Scientist: The target is a globin domain-containing protein from Hyphomicrobiales, and its site is a mostly helical surface with a few loop residues. Our binder is an antibody Fv, numbered sequentially along each chain.

Target: MYKDDDVQRIRDSFAHLHRRKAETGAIFYNRLFEIAPEVRPLFKGDIKAQGAKLMETLTVALATLNDREGLAILLRRLGRQHKGYGVKESHYDSVREALIWTLRTSLGDAFTPRVEQAWTRLYADIASIMIAASHED

Starting binder: VH: QVQLVQSGAEVKKPGASVKVSCKAFGYTDLMDNSHWVRQAPGQGLEWVGWINTKNGKTNYAQKFQGRVTMTRDTSISTAYMELSRLRSDDTAVYYCARQHFLTPFLYIWGQGTMVTVSS VL: DIQMTQSPSSVSASVGDRVTIACRASESIHKFLNWYQQRPGKAPQLLIYAAQYLASGVPSRFSGSGSGTDFTLTINSLQPEDFATYYCQQVLTDDWTFGGGTKLEIK

Colleague: The structures and binding effects are all model predictions, so experiments might show something different.

Scientist: Does the first step, heavy-chain F101T+L102V+F105H with light-chain A50V, hurt or help binding?

Colleague: Neither, in the predictions, so the parent sequence stays. The pose shifts. Heavy-chain Thr101 trades packing on target Tyr85 for a backbone hydrogen bond to Gln81. Heavy-chain Val102 reaches target Leu78 but loses the bond to Thr57, and heavy-chain His105 leaves target Glu56. Light-chain Val50 still meets target Val60. Gains and losses may cancel.

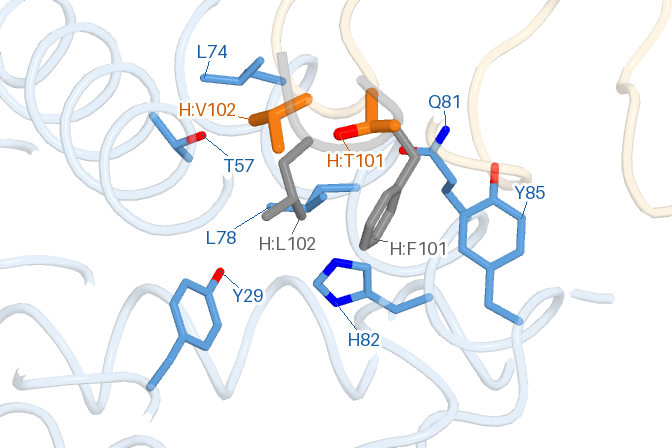
Heavy-chain F101T+L102V, with old side chains gray, new ones orange, and target residues including Thr57, Leu78, Gln81 and Tyr85 blue. In every panel, a dashed line is a polar contact in that particular model; some don't hold up in repeat predictions, and the text doesn't count them.

Scientist: How do you rate heavy-chain T28G with light-chain L92A?

Colleague: Highly beneficial, by prediction, and this becomes the parent sequence. The edited residues don't explain it: heavy-chain Gly28 loses a faint contact with target Lys44, and light-chain Ala92 only grazes target Ile73 and Arg77, where leucine packed and made a backbone bond. Smaller side chains may let neighbours settle, since packing appears elsewhere on target Val60, Gln81 and Tyr85.

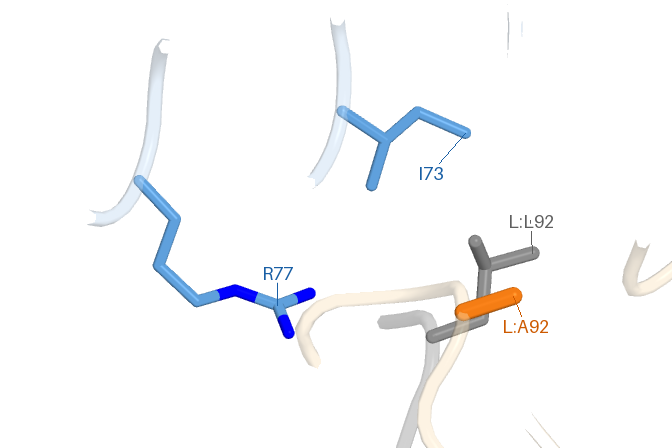
Light-chain L92A beside target Ile73 and Arg77.

Scientist: Does heavy-chain K54Y+F101Y with light-chain F32Y+Y53F bind more tightly than the parent sequence?

Colleague: Yes, more tightly as modelled, and all four carry forward. Light-chain Tyr32 keeps the ring against target Gly70, Ile73 and Leu74 and adds hydrogen bonding to that helix's backbone, presumably through its hydroxyl. Heavy-chain Tyr54 adds target Leu42, light-chain Phe53 adds target Ala63, and heavy-chain Tyr101 stays on target His82 and Tyr85. The credit can't be divided.

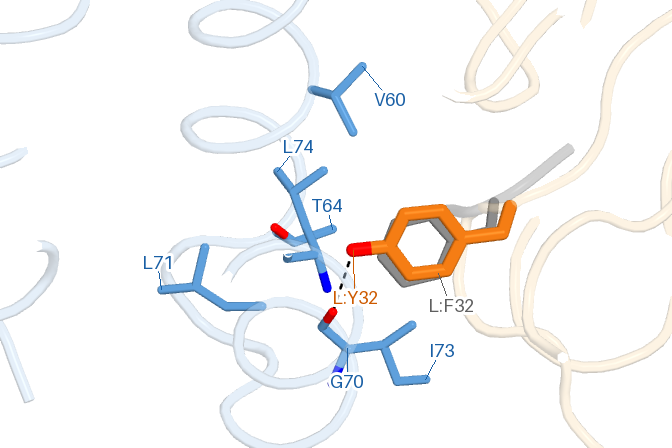
Light-chain F32Y beside target Gly70, Ile73 and Leu74.

Scientist: How does heavy-chain D29N+M31L compare?

Colleague: It is predicted to bind much like the parent sequence, which stays. Heavy-chain Asn29 turns a glancing contact with target Gln50 into a hydrogen bond. Heavy-chain Leu31 reproduces methionine's contacts with target Leu42, Phe43 and Tyr85, suggesting either suits this hydrophobic patch.

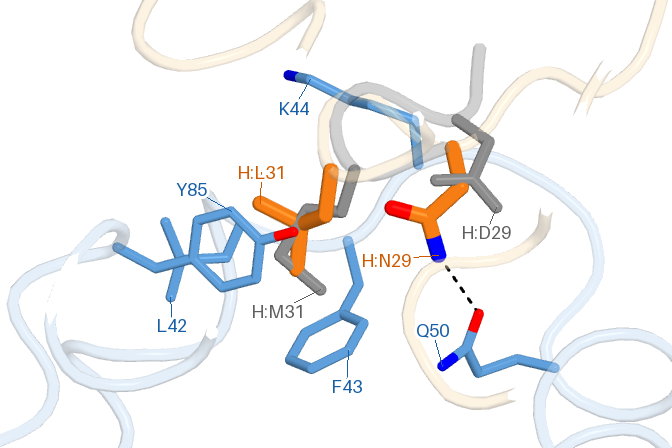
Heavy-chain D29N+M31L near target Leu42, Phe43, Gln50 and Tyr85.

Scientist: Does heavy-chain N55Q with light-chain Y32A hurt or help?

Colleague: It hurts predicted binding badly and is dropped. Light-chain Ala32 loses tyrosine's packing and hydrogen bonds around target Gly70 and Leu74. Heavy-chain Gln55 gains contact with target Gly84 and Tyr85, so the missing ring is the likelier cause.

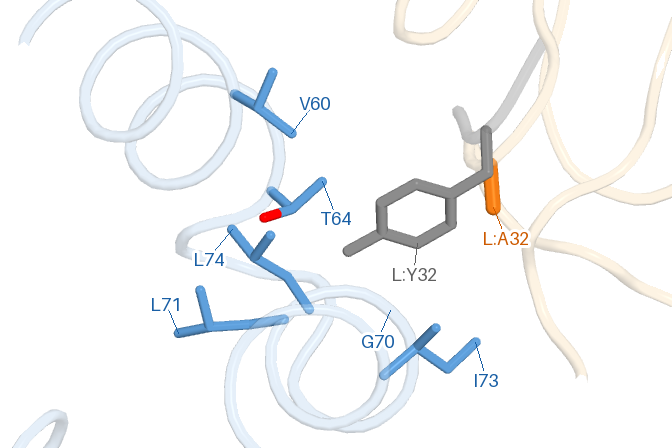
Light-chain Y32A facing target Gly70, Ile73 and Leu74.

Scientist: How do you rate heavy-chain N55F+Y101Q+F105N with light-chain H30Q?

Colleague: Very harmful, by prediction, so it isn't kept. In the parent sequence, heavy-chain Tyr101 lies against target His82 and Tyr85, heavy-chain Phe105 meets target Glu56, and light-chain His30 bonds to target Asp67. Removing those rings may cost support, but the variant can't be placed reliably enough to say.

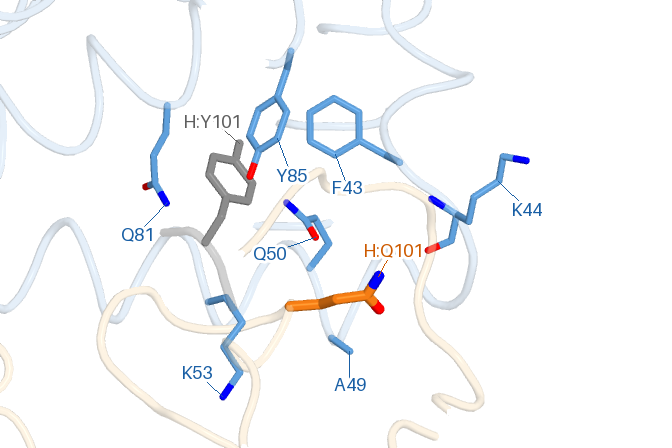
Heavy-chain Y101Q laid onto the earlier design's pose, near target Phe43, Gln50, Gln81 and Tyr85.

Scientist: Does heavy-chain D29S+L30S+Y54F with light-chain K31I bind more tightly?

Colleague: No, about as tightly in the model, and the parent sequence stays. Heavy-chain Phe54 covers target Leu42 and Tyr85 as tyrosine does, so that hydroxyl looks dispensable. Both serines only skim the target, and light-chain Ile31 keeps target Thr64 while adding Ala63.

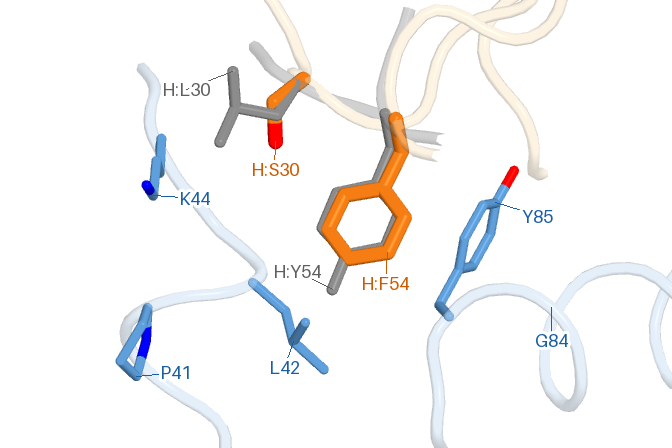
Heavy-chain L30S+Y54F near target Leu42, Lys44 and Tyr85.

Scientist: Describe how heavy-chain M31L+T103V+P104Q+Y107E binds.

Colleague: It is predicted to bind more tightly and becomes the parent sequence. Where proline only brushed target Arg77, heavy-chain Gln104 hydrogen-bonds to it and packs against target Leu74. Heavy-chain Glu107 replaces packing on target Lys53 with a salt bridge, while heavy-chain Val103 keeps contact with that lysine. Heavy-chain Leu31 still holds target Leu42 and Tyr85. Giving the positive side chains polar partners plausibly helps, though no edit is isolated.

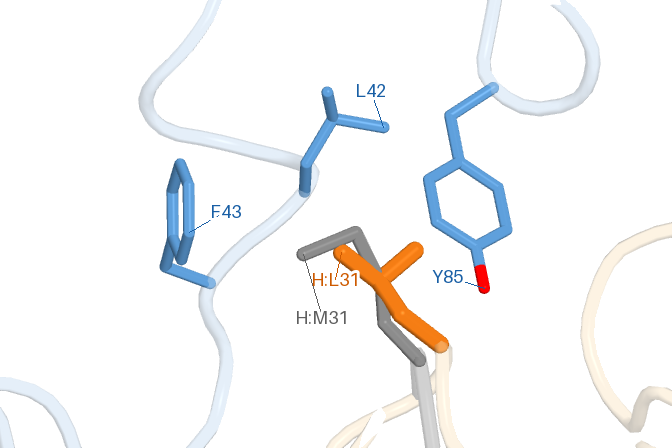
Heavy-chain M31L beside target Leu42, Phe43 and Tyr85.

Scientist: Does heavy-chain N52F+Y101L+L102I with light-chain F53Y hurt or help?

Colleague: It hurts greatly in the predictions and is discarded. No dependable pose emerges, so the explanation is tentative. Heavy-chain Phe52 cannot make asparagine's side-chain hydrogen bond to target Tyr85, and heavy-chain Leu101 lacks the ring that sits among target Phe43, His82 and Tyr85.

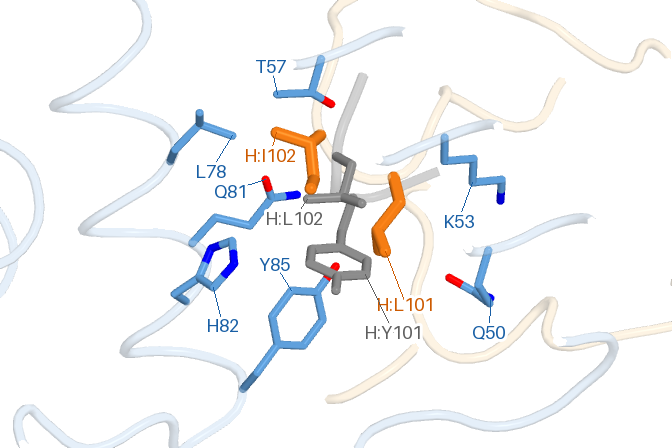
Heavy-chain Y101L+L102I with target Thr57, Leu78, His82 and Tyr85.

Scientist: How do you rate heavy-chain L31K+N52D+Y101F+Q104L?

Colleague: Most likely harmful, the model says, so the parent sequence stays. Heavy-chain Leu104 loses the hydrogen bond to target Arg77, and heavy-chain Phe101 loses target Phe43 and Gln81. Heavy-chain Lys31 bonds to the backbone of target Leu42 but stops packing against it. Heavy-chain Asp52 keeps the bond to target Tyr85. A new salt bridge from light-chain Asp94 to target Arg77 apparently can't compensate.

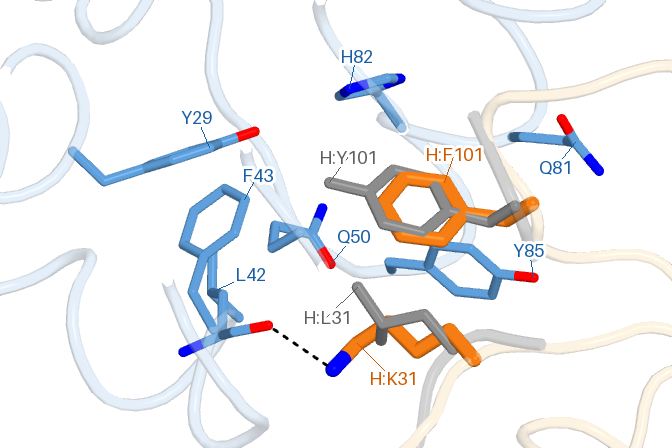
Heavy-chain L31K+Y101F near target Leu42, Phe43, His82 and Tyr85.

Scientist: Does heavy-chain L31R+N55G with light-chain F53M+V91A bind more tightly?

Colleague: No, less tightly as computed, and it is dropped. Heavy-chain Gly55 loses the bond to target Gly84's backbone, and light-chain Met53 loses target Ala63. Heavy-chain Arg31 keeps leucine's contacts, but its charge and length may disturb the hydrophobic patch, where neighbours lose packing. Light-chain Ala91 retains its backbone bond to target Arg77.

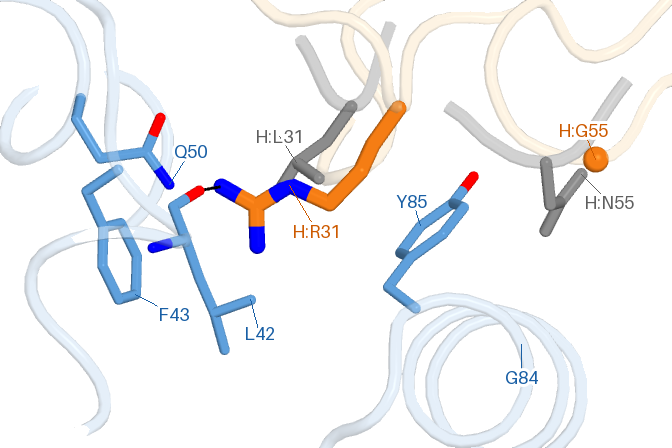
Heavy-chain L31R+N55G near target Leu42, Gly84 and Tyr85.

Scientist: How does heavy-chain N52D with light-chain K31I compare?

Colleague: Its expected binding matches the parent sequence, which stays. Heavy-chain Asp52 preserves the hydrogen bond to target Tyr85, and light-chain Ile31 rests on target Thr64 as lysine does. That suggests N52D isn't the main problem in step ten.

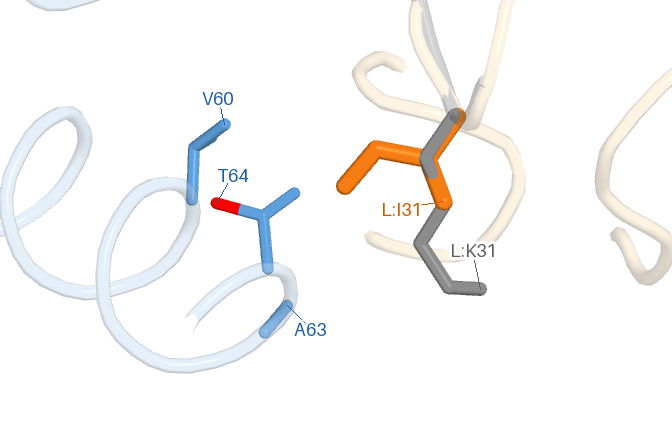
Light-chain K31I beside target Val60, Ala63 and Thr64.

Scientist: Does heavy-chain F105Y with light-chain K31I hurt or help?

Colleague: Neither, as modelled, so they aren't kept. Heavy-chain Tyr105 hydrogen-bonds to target Glu56, which phenylalanine only grazes, and light-chain Ile31 again meets target Thr64. Light-chain Ala92 loses a backbone bond to target Arg77, perhaps offsetting the gain.

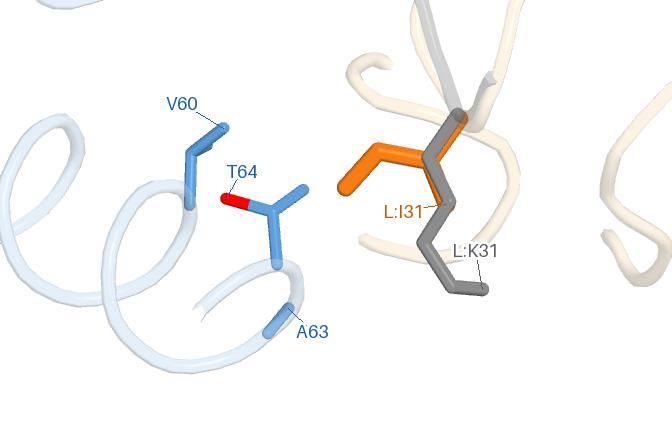
Light-chain K31I with target Val60, Ala63 and Thr64.

Scientist: How do you rate heavy-chain L102I with light-chain Y32T?

Colleague: Very harmful to predicted binding, and it is discarded. Light-chain Thr32 scarcely reaches target Ile73 and loses Gly70 and Leu74. Heavy-chain Ile102 moves from target Lys53 and Leu54 toward Leu78, losing its backbone bond to Thr57. Either could matter, but step one loses that bond without a net penalty, which points toward the tyrosine.

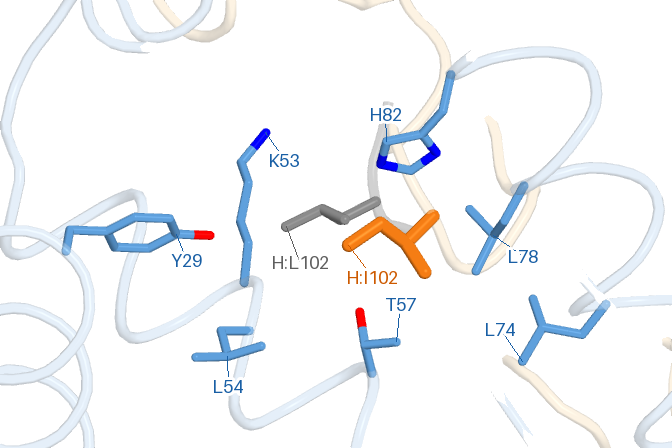
Heavy-chain L102I among target Lys53, Leu54, Thr57 and Leu78.

Scientist: Does heavy-chain G28K+N55S+V103L with light-chain W96Y bind more tightly?

Colleague: No, less tightly in the model, so the parent sequence stays. Heavy-chain Leu103 leaves target Lys53 for Glu56, Thr57 and Val60. Its bulk may displace the loop, since heavy-chain Tyr101 loses target His82 and Tyr85. Heavy-chain Ser55 also loses the bond to target Gly84. The other two positions remain marginal contacts.

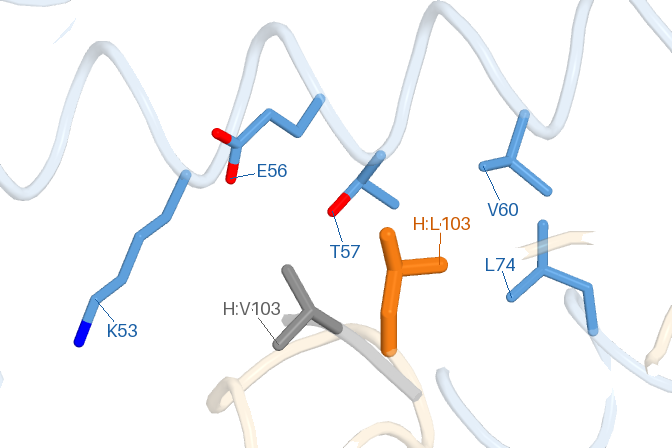
Heavy-chain V103L near target Lys53, Glu56, Thr57 and Val60.

Scientist: Describe how heavy-chain D29L+L31I+Y54I with light-chain Y32L binds.

Colleague: It is predicted to bind far more weakly and is dropped. Light-chain Leu32 retains only target Ile73, so hydrophobicity alone seems a poor substitute for tyrosine. Heavy-chain Ile31 and Ile54 both lose target Leu42, and heavy-chain Leu29 makes no lasting contact.

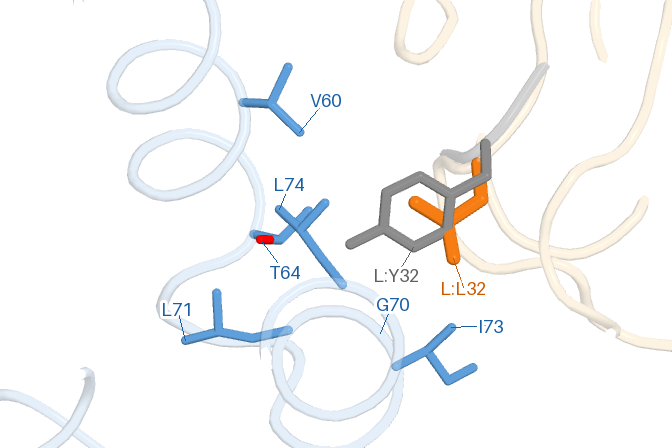
Light-chain Y32L facing target Gly70, Ile73 and Leu74.

Scientist: Does heavy-chain G28T+H100P hurt or help?

Colleague: It helps predicted binding, and both edits are kept. Heavy-chain Pro100 gives up histidine's hydrogen bond to target Gln50 but stays against Lys53. Next door, heavy-chain Tyr101 gains packing on target Gln50 and a hydrogen bond to His82, so proline may hold the loop in a useful shape. Heavy-chain Thr28 restores the starting residue and only brushes target Lys44, though its contribution can't be separated.

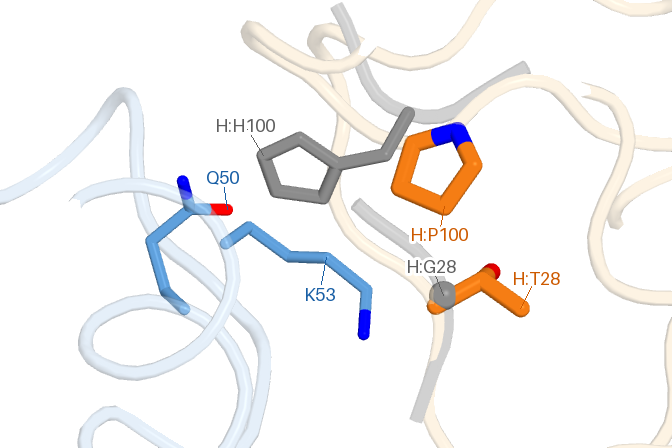
Heavy-chain G28T+H100P with target Gln50 and Lys53.

Scientist: Which design is best overall?

Colleague: That one, predicted to bind far better than the start, with a confidently modelled interface. It carries heavy-chain M31L+K54Y+H100P+F101Y+T103V+P104Q+Y107E and light-chain F32Y+Y53F+L92A.

Final binder: VH: QVQLVQSGAEVKKPGASVKVSCKAFGYTDLLDNSHWVRQAPGQGLEWVGWINTYNGKTNYAQKFQGRVTMTRDTSISTAYMELSRLRSDDTAVYYCARQPYLVQFLEIWGQGTMVTVSS VL: DIQMTQSPSSVSASVGDRVTIACRASESIHKYLNWYQQRPGKAPQLLIYAAQFLASGVPSRFSGSGSGTDFTLTINSLQPEDFATYYCQQVATDDWTFGGGTKLEIK

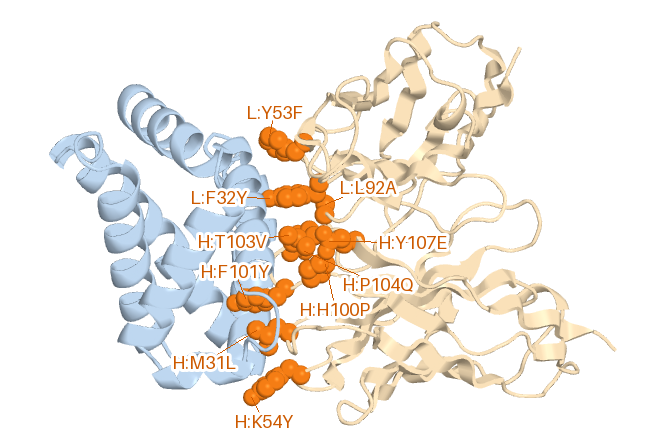
The final complex, with the target pale blue, the binder pale orange, and side chains that differ from the start as orange spheres.

Scientist: What does this target want from a binder?

Colleague: The predictions favor tyrosine at light-chain 32, combining ring packing on target Ile73 and Leu74 with a hydrogen bond to target Gly70's backbone. They favor another at heavy-chain 101, among target Phe43, His82 and Tyr85. The patch at target Leu42 and Tyr85 suits leucine or methionine at heavy-chain 31 and an aromatic ring at heavy-chain 54, with hydrogen-bonding side chains at heavy-chain 52 and 55 alongside.

In the third heavy-chain loop, they favor Pro100 and compact Val103, with Leu102 bonding through its backbone to target Thr57. Heavy-chain Gln104 and Glu107 supply polar partners for target Arg77 and Lys53, and light-chain residues 91 to 93 hold that arginine through their backbone, with a small side chain at 92.

Because the edits come in groups, these preferences are inferences. The designs to avoid, by prediction, are those that remove the ring at light-chain 32, put a positive charge at heavy-chain 31, or shorten heavy-chain 55 until it no longer reaches target Gly84.